Point mutations in a minibinder against endoribonuclease YoeB

The target was the bacterial endoribonuclease YoeB.

Target sequence: MTWKIEFSRNTLKDAKKLKSAKLDGNLKELLNILKSNPYEPPYEKLSGNLKGYYSRRINIKHRLVYRVDDNNKTIKILSVWSHYE

Starting minibinder sequence: NEELEEKRKRELESPLFNRVADMILWGLGNVTPENAKKVADEFLKGFDKLSIFQAFAILIFLEMLNIDGAKFPIELMRVLRPMIAEKKKAAAQ

Co-folded model of the target and the binder:
Amino acid sequence: MTWKIEFSRNTLKDAKKLKSAKLDGNLKELLNILKSNPYEPPYEKLSGNLKGYYSRRINIKHRLVYRVDDNNKTIKILSVWSHYE
Amino acid sequence: NEELEEKRKRELESPLFNRVADMILWGLGNVTPENAKKVADEFLKGFDKLSIFQAFAILIFLEMLNIDGAKFPIELMRVLRPMIAEKKKAAAQ
């Protein structure tokens, strides 16, 4: 079964930045995994203001934040987060 | 060049760009393969009013996320690429 991906304005607005950071291949691979099974580990359930959302690593510095709509078999991409130290 | 990136970020928050972005995002979820060419052609006038930077942002998004070769993103890119070329030509004059 294949899940549908819905993108947000955040993802669209950040597309050039994501490509220049060389995330396009990693992101494409992750999206293919999610389309097959959005519950395939590893992932983190978020809390607080983002309760109901999930986070997965794209690489060591970036995470994909998304929500899963089981009723419509849809993965709603909220944003990509950067963690720089 | 952080000053240029900040200006470009503000362009991606314009009402025109937001409206176009919302239409594209709606189309990705709703347009069928049968209607893809027609709907993409109807978006042409909206793309014409975008800055070259805004149009590039959309093109990169579509190229990055067309992982299955879906028809609607392909038809959008077919319309968008010549418009970007025209905007580049106009800017060079």

All structures and changes in binding described here were predicted by computation, and none was measured.

1. For binding to the target, the binder mutation D22R was predicted to be highly detrimental. In the starting design, D22 on helix 2 formed a salt bridge with target R9, whereas the arginine could not be placed reliably. Reversing the charge probably turned an attraction into a repulsion, and the starting design remained the current lead.

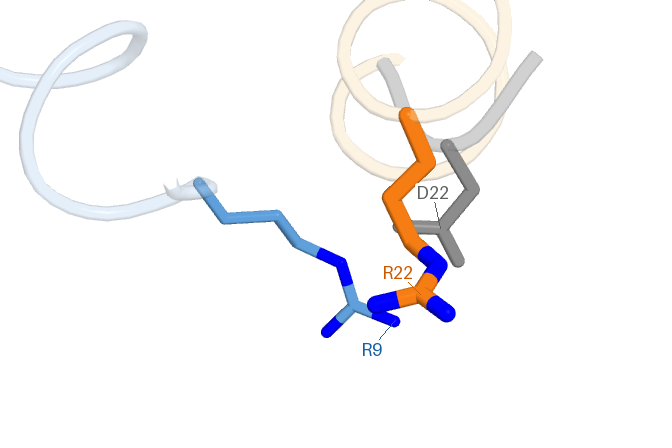
D22R overlaid on the earlier pose, with the old side chain in gray, the new one in orange and target R9 in blue. Dashes in these pictures mark polar contacts in a single prediction; the text counts only contacts that most of the models share.

2. The modelled interface with A21Y was far worse than that of the current lead. A21, on binder helix 2, had rested against target L12, and the variant had no dependable pose. A site where a methyl group already reached the target may have lacked room for an aromatic ring.

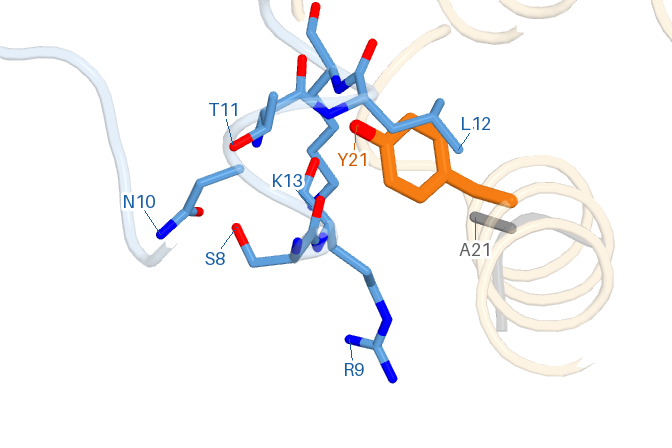
A21Y overlaid on the earlier pose, with target residues S8 to K13.

3. The binder with L12E was predicted to fall far short of the current lead. Binder L12, on helix 1, had lain against target K13. Although glutamate can pair with lysine, no trustworthy arrangement emerged, which suggested that nonpolar contact with the lysine's hydrocarbon stem mattered more than an opposite charge.

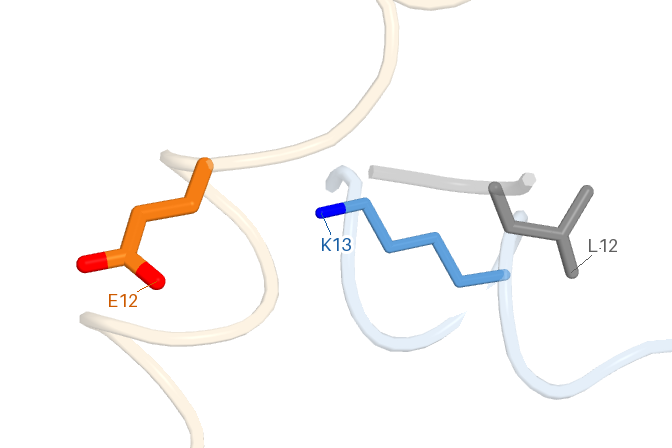
Binder L12E overlaid on the earlier pose, beside target K13.

4. With F53W in place, the binder appeared in the prediction to underperform the current lead. F53, on binder helix 4, had only grazed target K16. The larger indole may have been harder to accommodate, but its position was too uncertain to establish a cause.

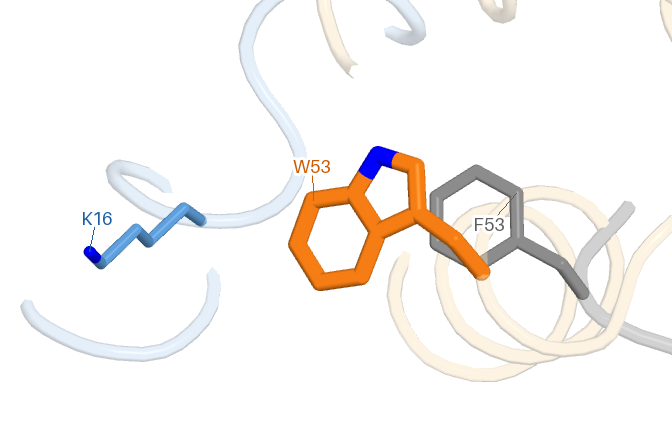
F53W shown with target K16.

5. The mutation A57F produced much weaker predicted binding. A57, on binder helix 4, had made marginal contact with target L12 and A15, and the phenylalanine variant could not be positioned with confidence. Any space between this residue and the target helix was probably too small for a phenyl ring.

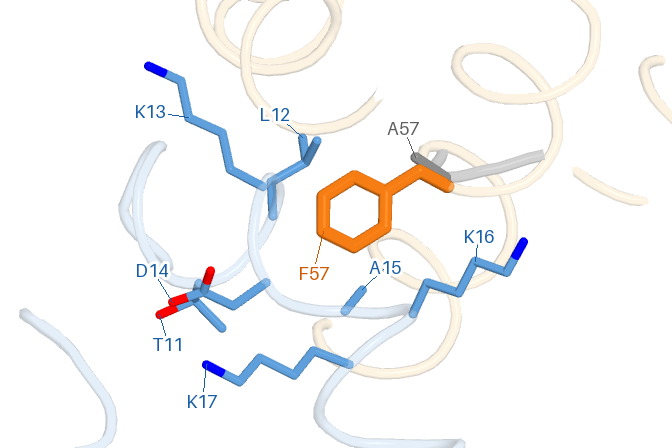
A57F overlaid on the earlier pose, with target residues T11 to K17.

6. In terms of computed binding, I67L was detrimental. I67, in a binder loop, had packed against target K28 and L31, while the leucine's contacts remained unresolved. Since the two residues share size and hydrophobicity, the loss pointed to the importance of where the side chain branched.

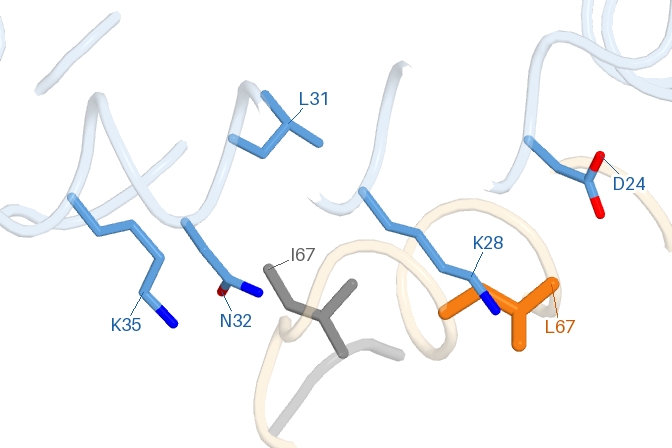
I67L overlaid on the earlier pose, with target D24, K28, L31, N32 and K35.

7. F61Y gave a predicted interface far poorer than that of the current lead. F61, on binder helix 4, had nestled among target F7, T11, L12 and A15. No reliable pose was found with tyrosine, whose hydroxyl may have crowded this largely nonpolar patch or been buried without a hydrogen-bond partner.

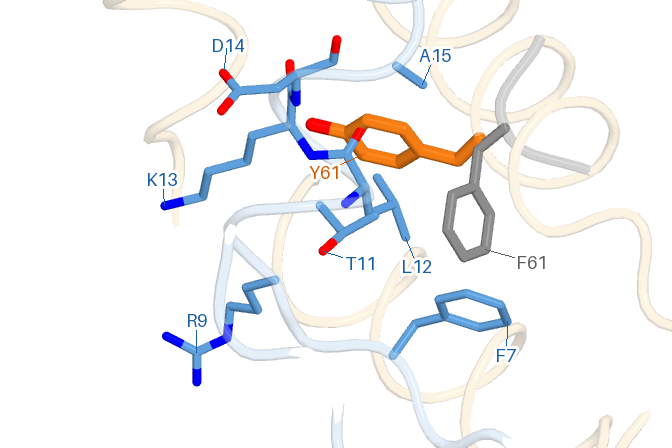
F61Y overlaid on the earlier pose, with target residues including F7, T11, L12 and A15.

8. The binder with P33S roughly matched the current lead in predicted binding. Neither proline nor serine at this position on binder helix 3 made sustained contact with the target, which was consistent with the lack of effect. The mutation was not carried forward.

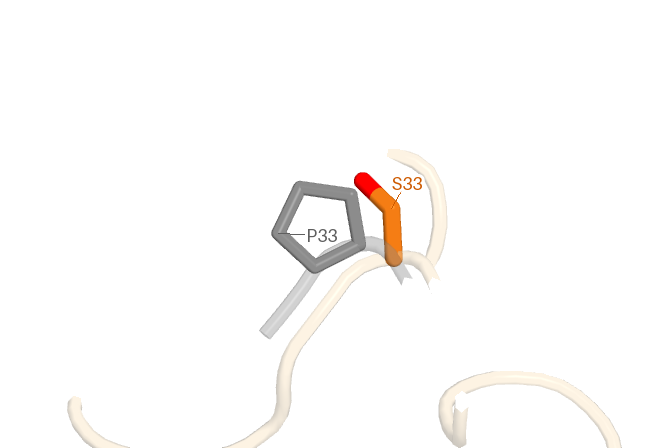
P33S, with no target residue close enough to be drawn.

9. Once N18H was introduced, the binder was expected to bind far less well than the current lead. N18, on binder helix 2, had leaned on target R9, the partner of binder D22. The histidine had no well-defined placement, and its bulkier ring may have fitted poorly beside the arginine.

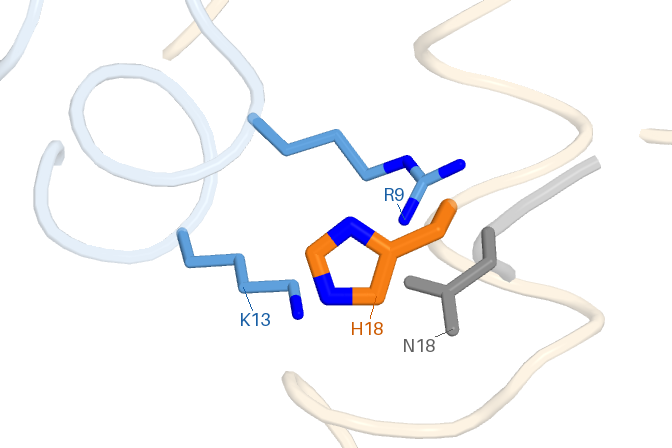
N18H overlaid on the earlier pose, with target R9 and K13.

10. What L25F produced was much weaker modelled binding. L25, on binder helix 2, had covered target F7, S8, R9 and L12, where a loop runs into a helix. The phenylalanine's contacts were uncertain, but a flat, rigid ring plausibly followed this surface less well than leucine did.

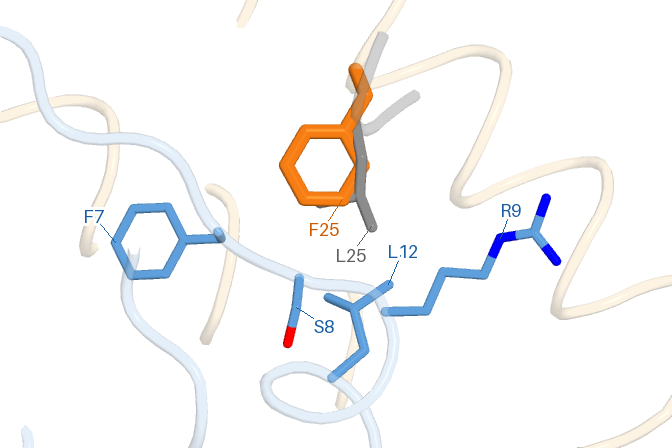
L25F shown with target F7, S8, R9 and L12.

11. As far as predicted binding went, D22W was strongly detrimental. It removed the binder carboxylate that had paired with target R9 and left no credible pose. Together with round 1, this suggested a need for the salt bridge, although both replacements were also much larger than aspartate.

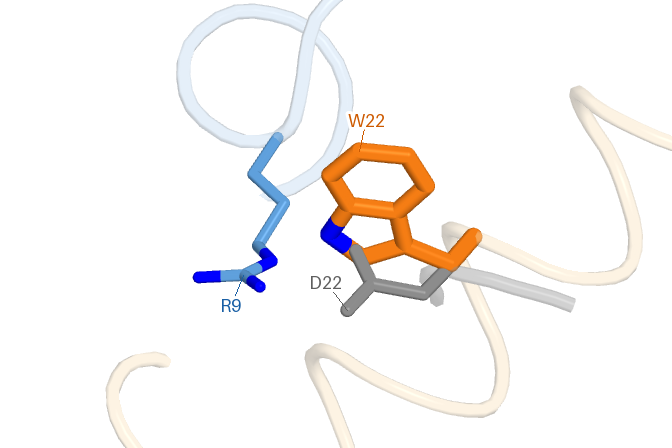
D22W overlaid on the earlier pose, beside target R9.

12. The computed interface for L25K ranked far below that of the current lead. The leucine's packing against target F7, S8, R9 and L12 gave way to an uncertain arrangement. Lysine probably brought a positive charge against nonpolar side chains and close to target R9. Taken with round 10, the result implied that the site required both hydrophobicity and a suitable shape.

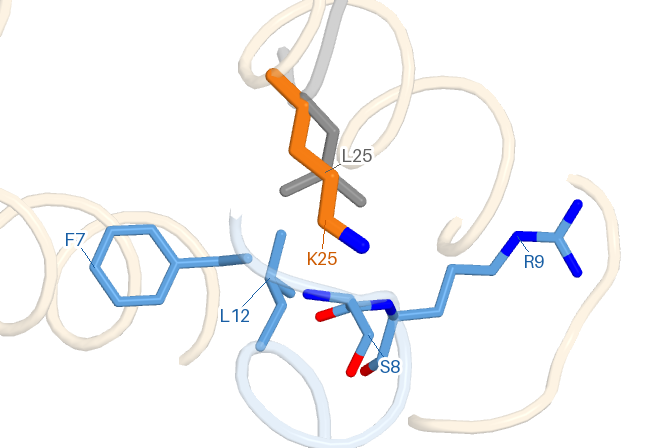
L25K overlaid on the earlier pose, with target F7, S8, R9 and L12.

13. The binder with F17M was predicted to underperform the current lead by a wide margin. F17, on binder helix 2, had pressed against target L12, and the methionine could not be located with assurance. A flexible chain was perhaps a poor substitute for the broad face of the ring.

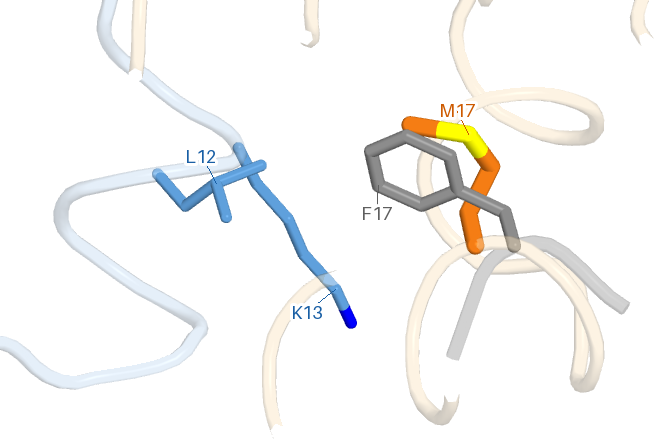
F17M overlaid on the earlier pose, with target L12 and K13.

14. With L28W in place, the modelled binder appeared to bind less well than the current lead, which was still the starting design. L28, on binder helix 2, had only brushed target F7. Tryptophan offered a possible aromatic partner but yielded no reliable pose, so the contacts left the loss unexplained.

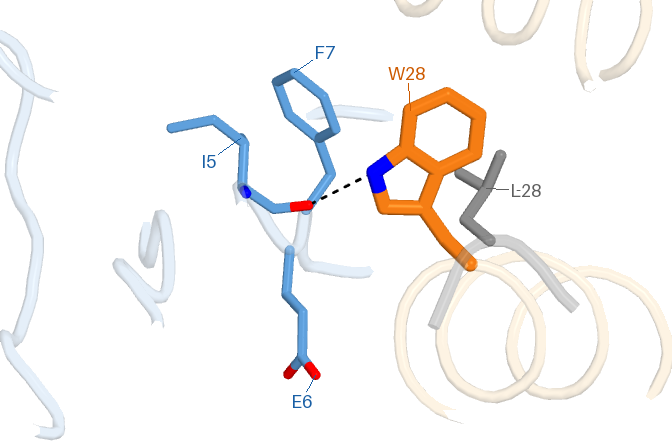
L28W shown with target I5, E6 and F7.

15. A57T produced much tighter predicted binding, and this variant became the current lead. Where alanine had scarcely reached target L12 and A15, threonine packed against target L12 and K13. Nearby on helix 4, binder F53 and F56 gained packing against target K16. A close approach of like charges between binder R8 and target K16 disappeared, as did a backbone hydrogen bond between binder E63 and target K28. A modest increase in size seemed to fill the space that phenylalanine had overfilled in round 5, and the more favorable surroundings of target K16 may also have contributed.

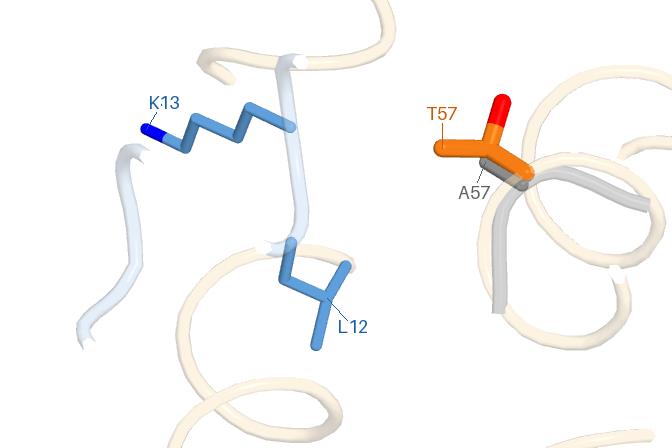
A57T shown with target L12 and K13.

16. For binding to the target, L65T was computed to be beneficial, and it joined A57T in the current lead. L65, on binder helix 4, had by then been contacting target F7 and L27, of which threonine retained only F7. However, binder M64 gained contact with target K19, and binder I67 with target K35. The shorter side chain may have allowed the end of the helix and the following loop to settle closer to the target.

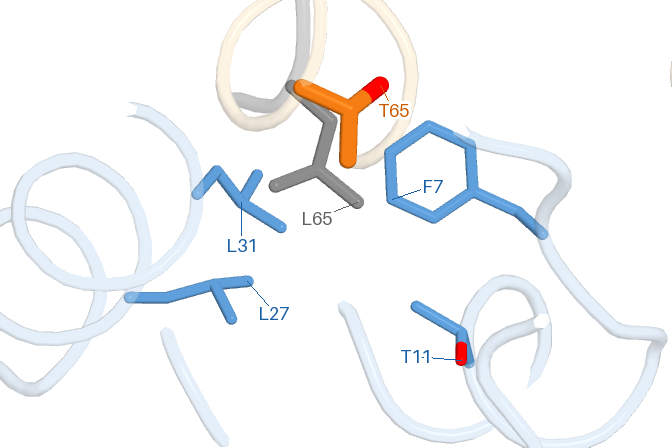
L65T shown with target F7, T11, L27 and L31.

17. The predicted interface with T57I was worse than that of the current lead. Isoleucine kept the threonine's contact with target L12 and also reached target K16, but binder F56 lost its packing on that lysine. The larger residue may have displaced its neighbor. Across alanine, threonine, isoleucine and phenylalanine, the position appeared to favor the size of threonine, although a role for the hydroxyl could not be excluded.

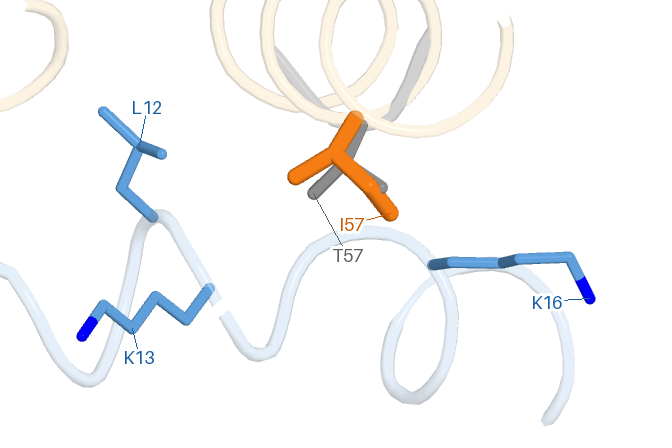
T57I shown with target L12, K13 and K16.

18. The binder with F61M fell far behind the current lead in predicted binding. Binder F61 had been seated against target F7, T11 and L12, whereas the methionine variant had no convincing pose. Since tyrosine had also fared badly in round 7, the patch seemed to require a side chain that was both aromatic and wholly nonpolar.

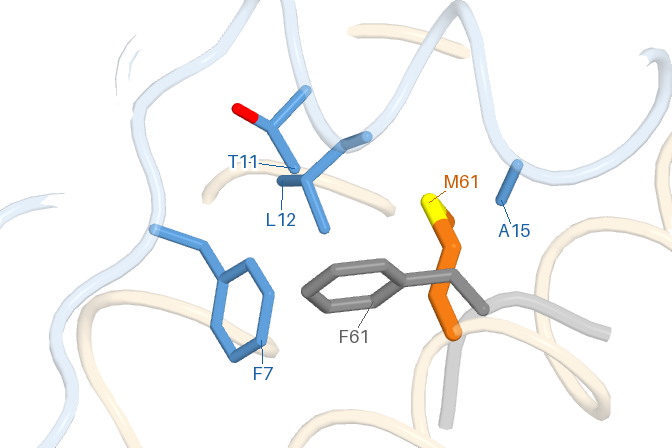
F61M shown with target F7, T11, L12 and A15.

19. With L12I in place, the binder was predicted to be about equal to the current lead, and the mutation was not retained. Isoleucine preserved the packing of binder L12 against target K13 but not its backbone hydrogen bond to that residue, and binder T57 lost contact with target L12. In light of round 3, nonpolar packing appeared to matter more here than the exact branching.

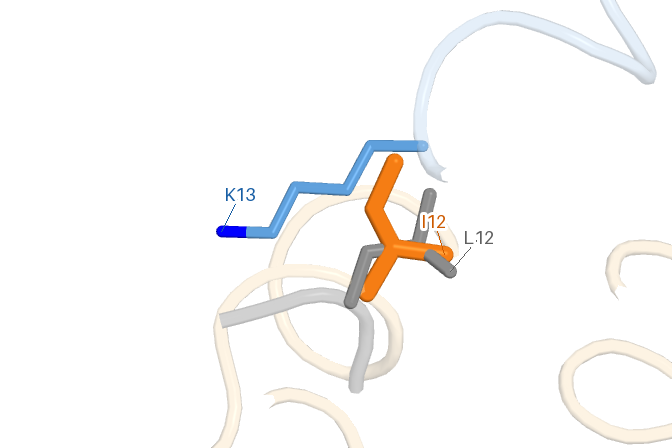
Binder L12I shown with target K13.

The best design overall carried A57T and L65T. It ranked far above the starting design in predicted binding, and its interface was modelled with confidence.

Final sequence: NEELEEKRKRELESPLFNRVADMILWGLGNVTPENAKKVADEFLKGFDKLSIFQAFTILIFLEMTNIDGAKFPIELMRVLRPMIAEKKKAAAQ

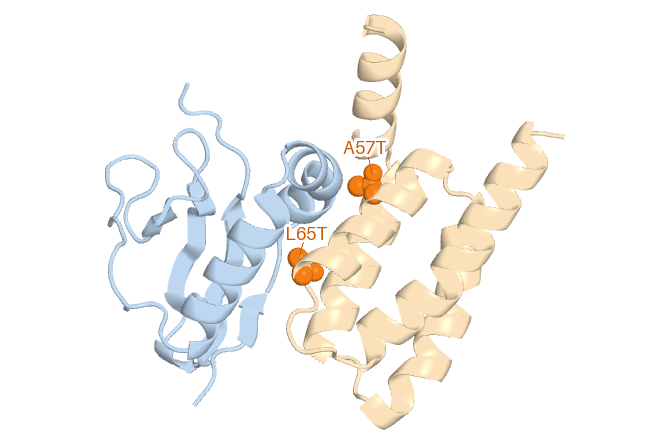
The whole final complex, with the target in pale blue, the binder in pale orange and the side chains from A57T and L65T as orange spheres.

The predictions favored a binder that fitted closely around target F7 and L12, with phenylalanine at binder positions 17 and 61, leucine at 25, and the compact threonine at 57 and 65. They also favored nonpolar packing along the target's lysines. Leucine or isoleucine at binder position 12 suited target K13, phenylalanine at binder position 53 suited target K16, and isoleucine at binder position 67 suited the target helix from K28 to K35. Target R9 was best served by binder D22 as a salt-bridge partner, with binder N18 alongside. Binder F56, I60 and M64 added packing, and binder D68 paired with target K35, although these positions were never varied.

The changes to avoid, according to the predictions, were large aromatic residues at binder positions 21, 25 and 57, tryptophan at 28 or 53, and histidine at 18. Also disfavored were glutamate at 12, lysine at 25, leucine at 67, a basic or bulky residue at 22, and any of the tested substitutes for the phenyl rings at 17 and 61.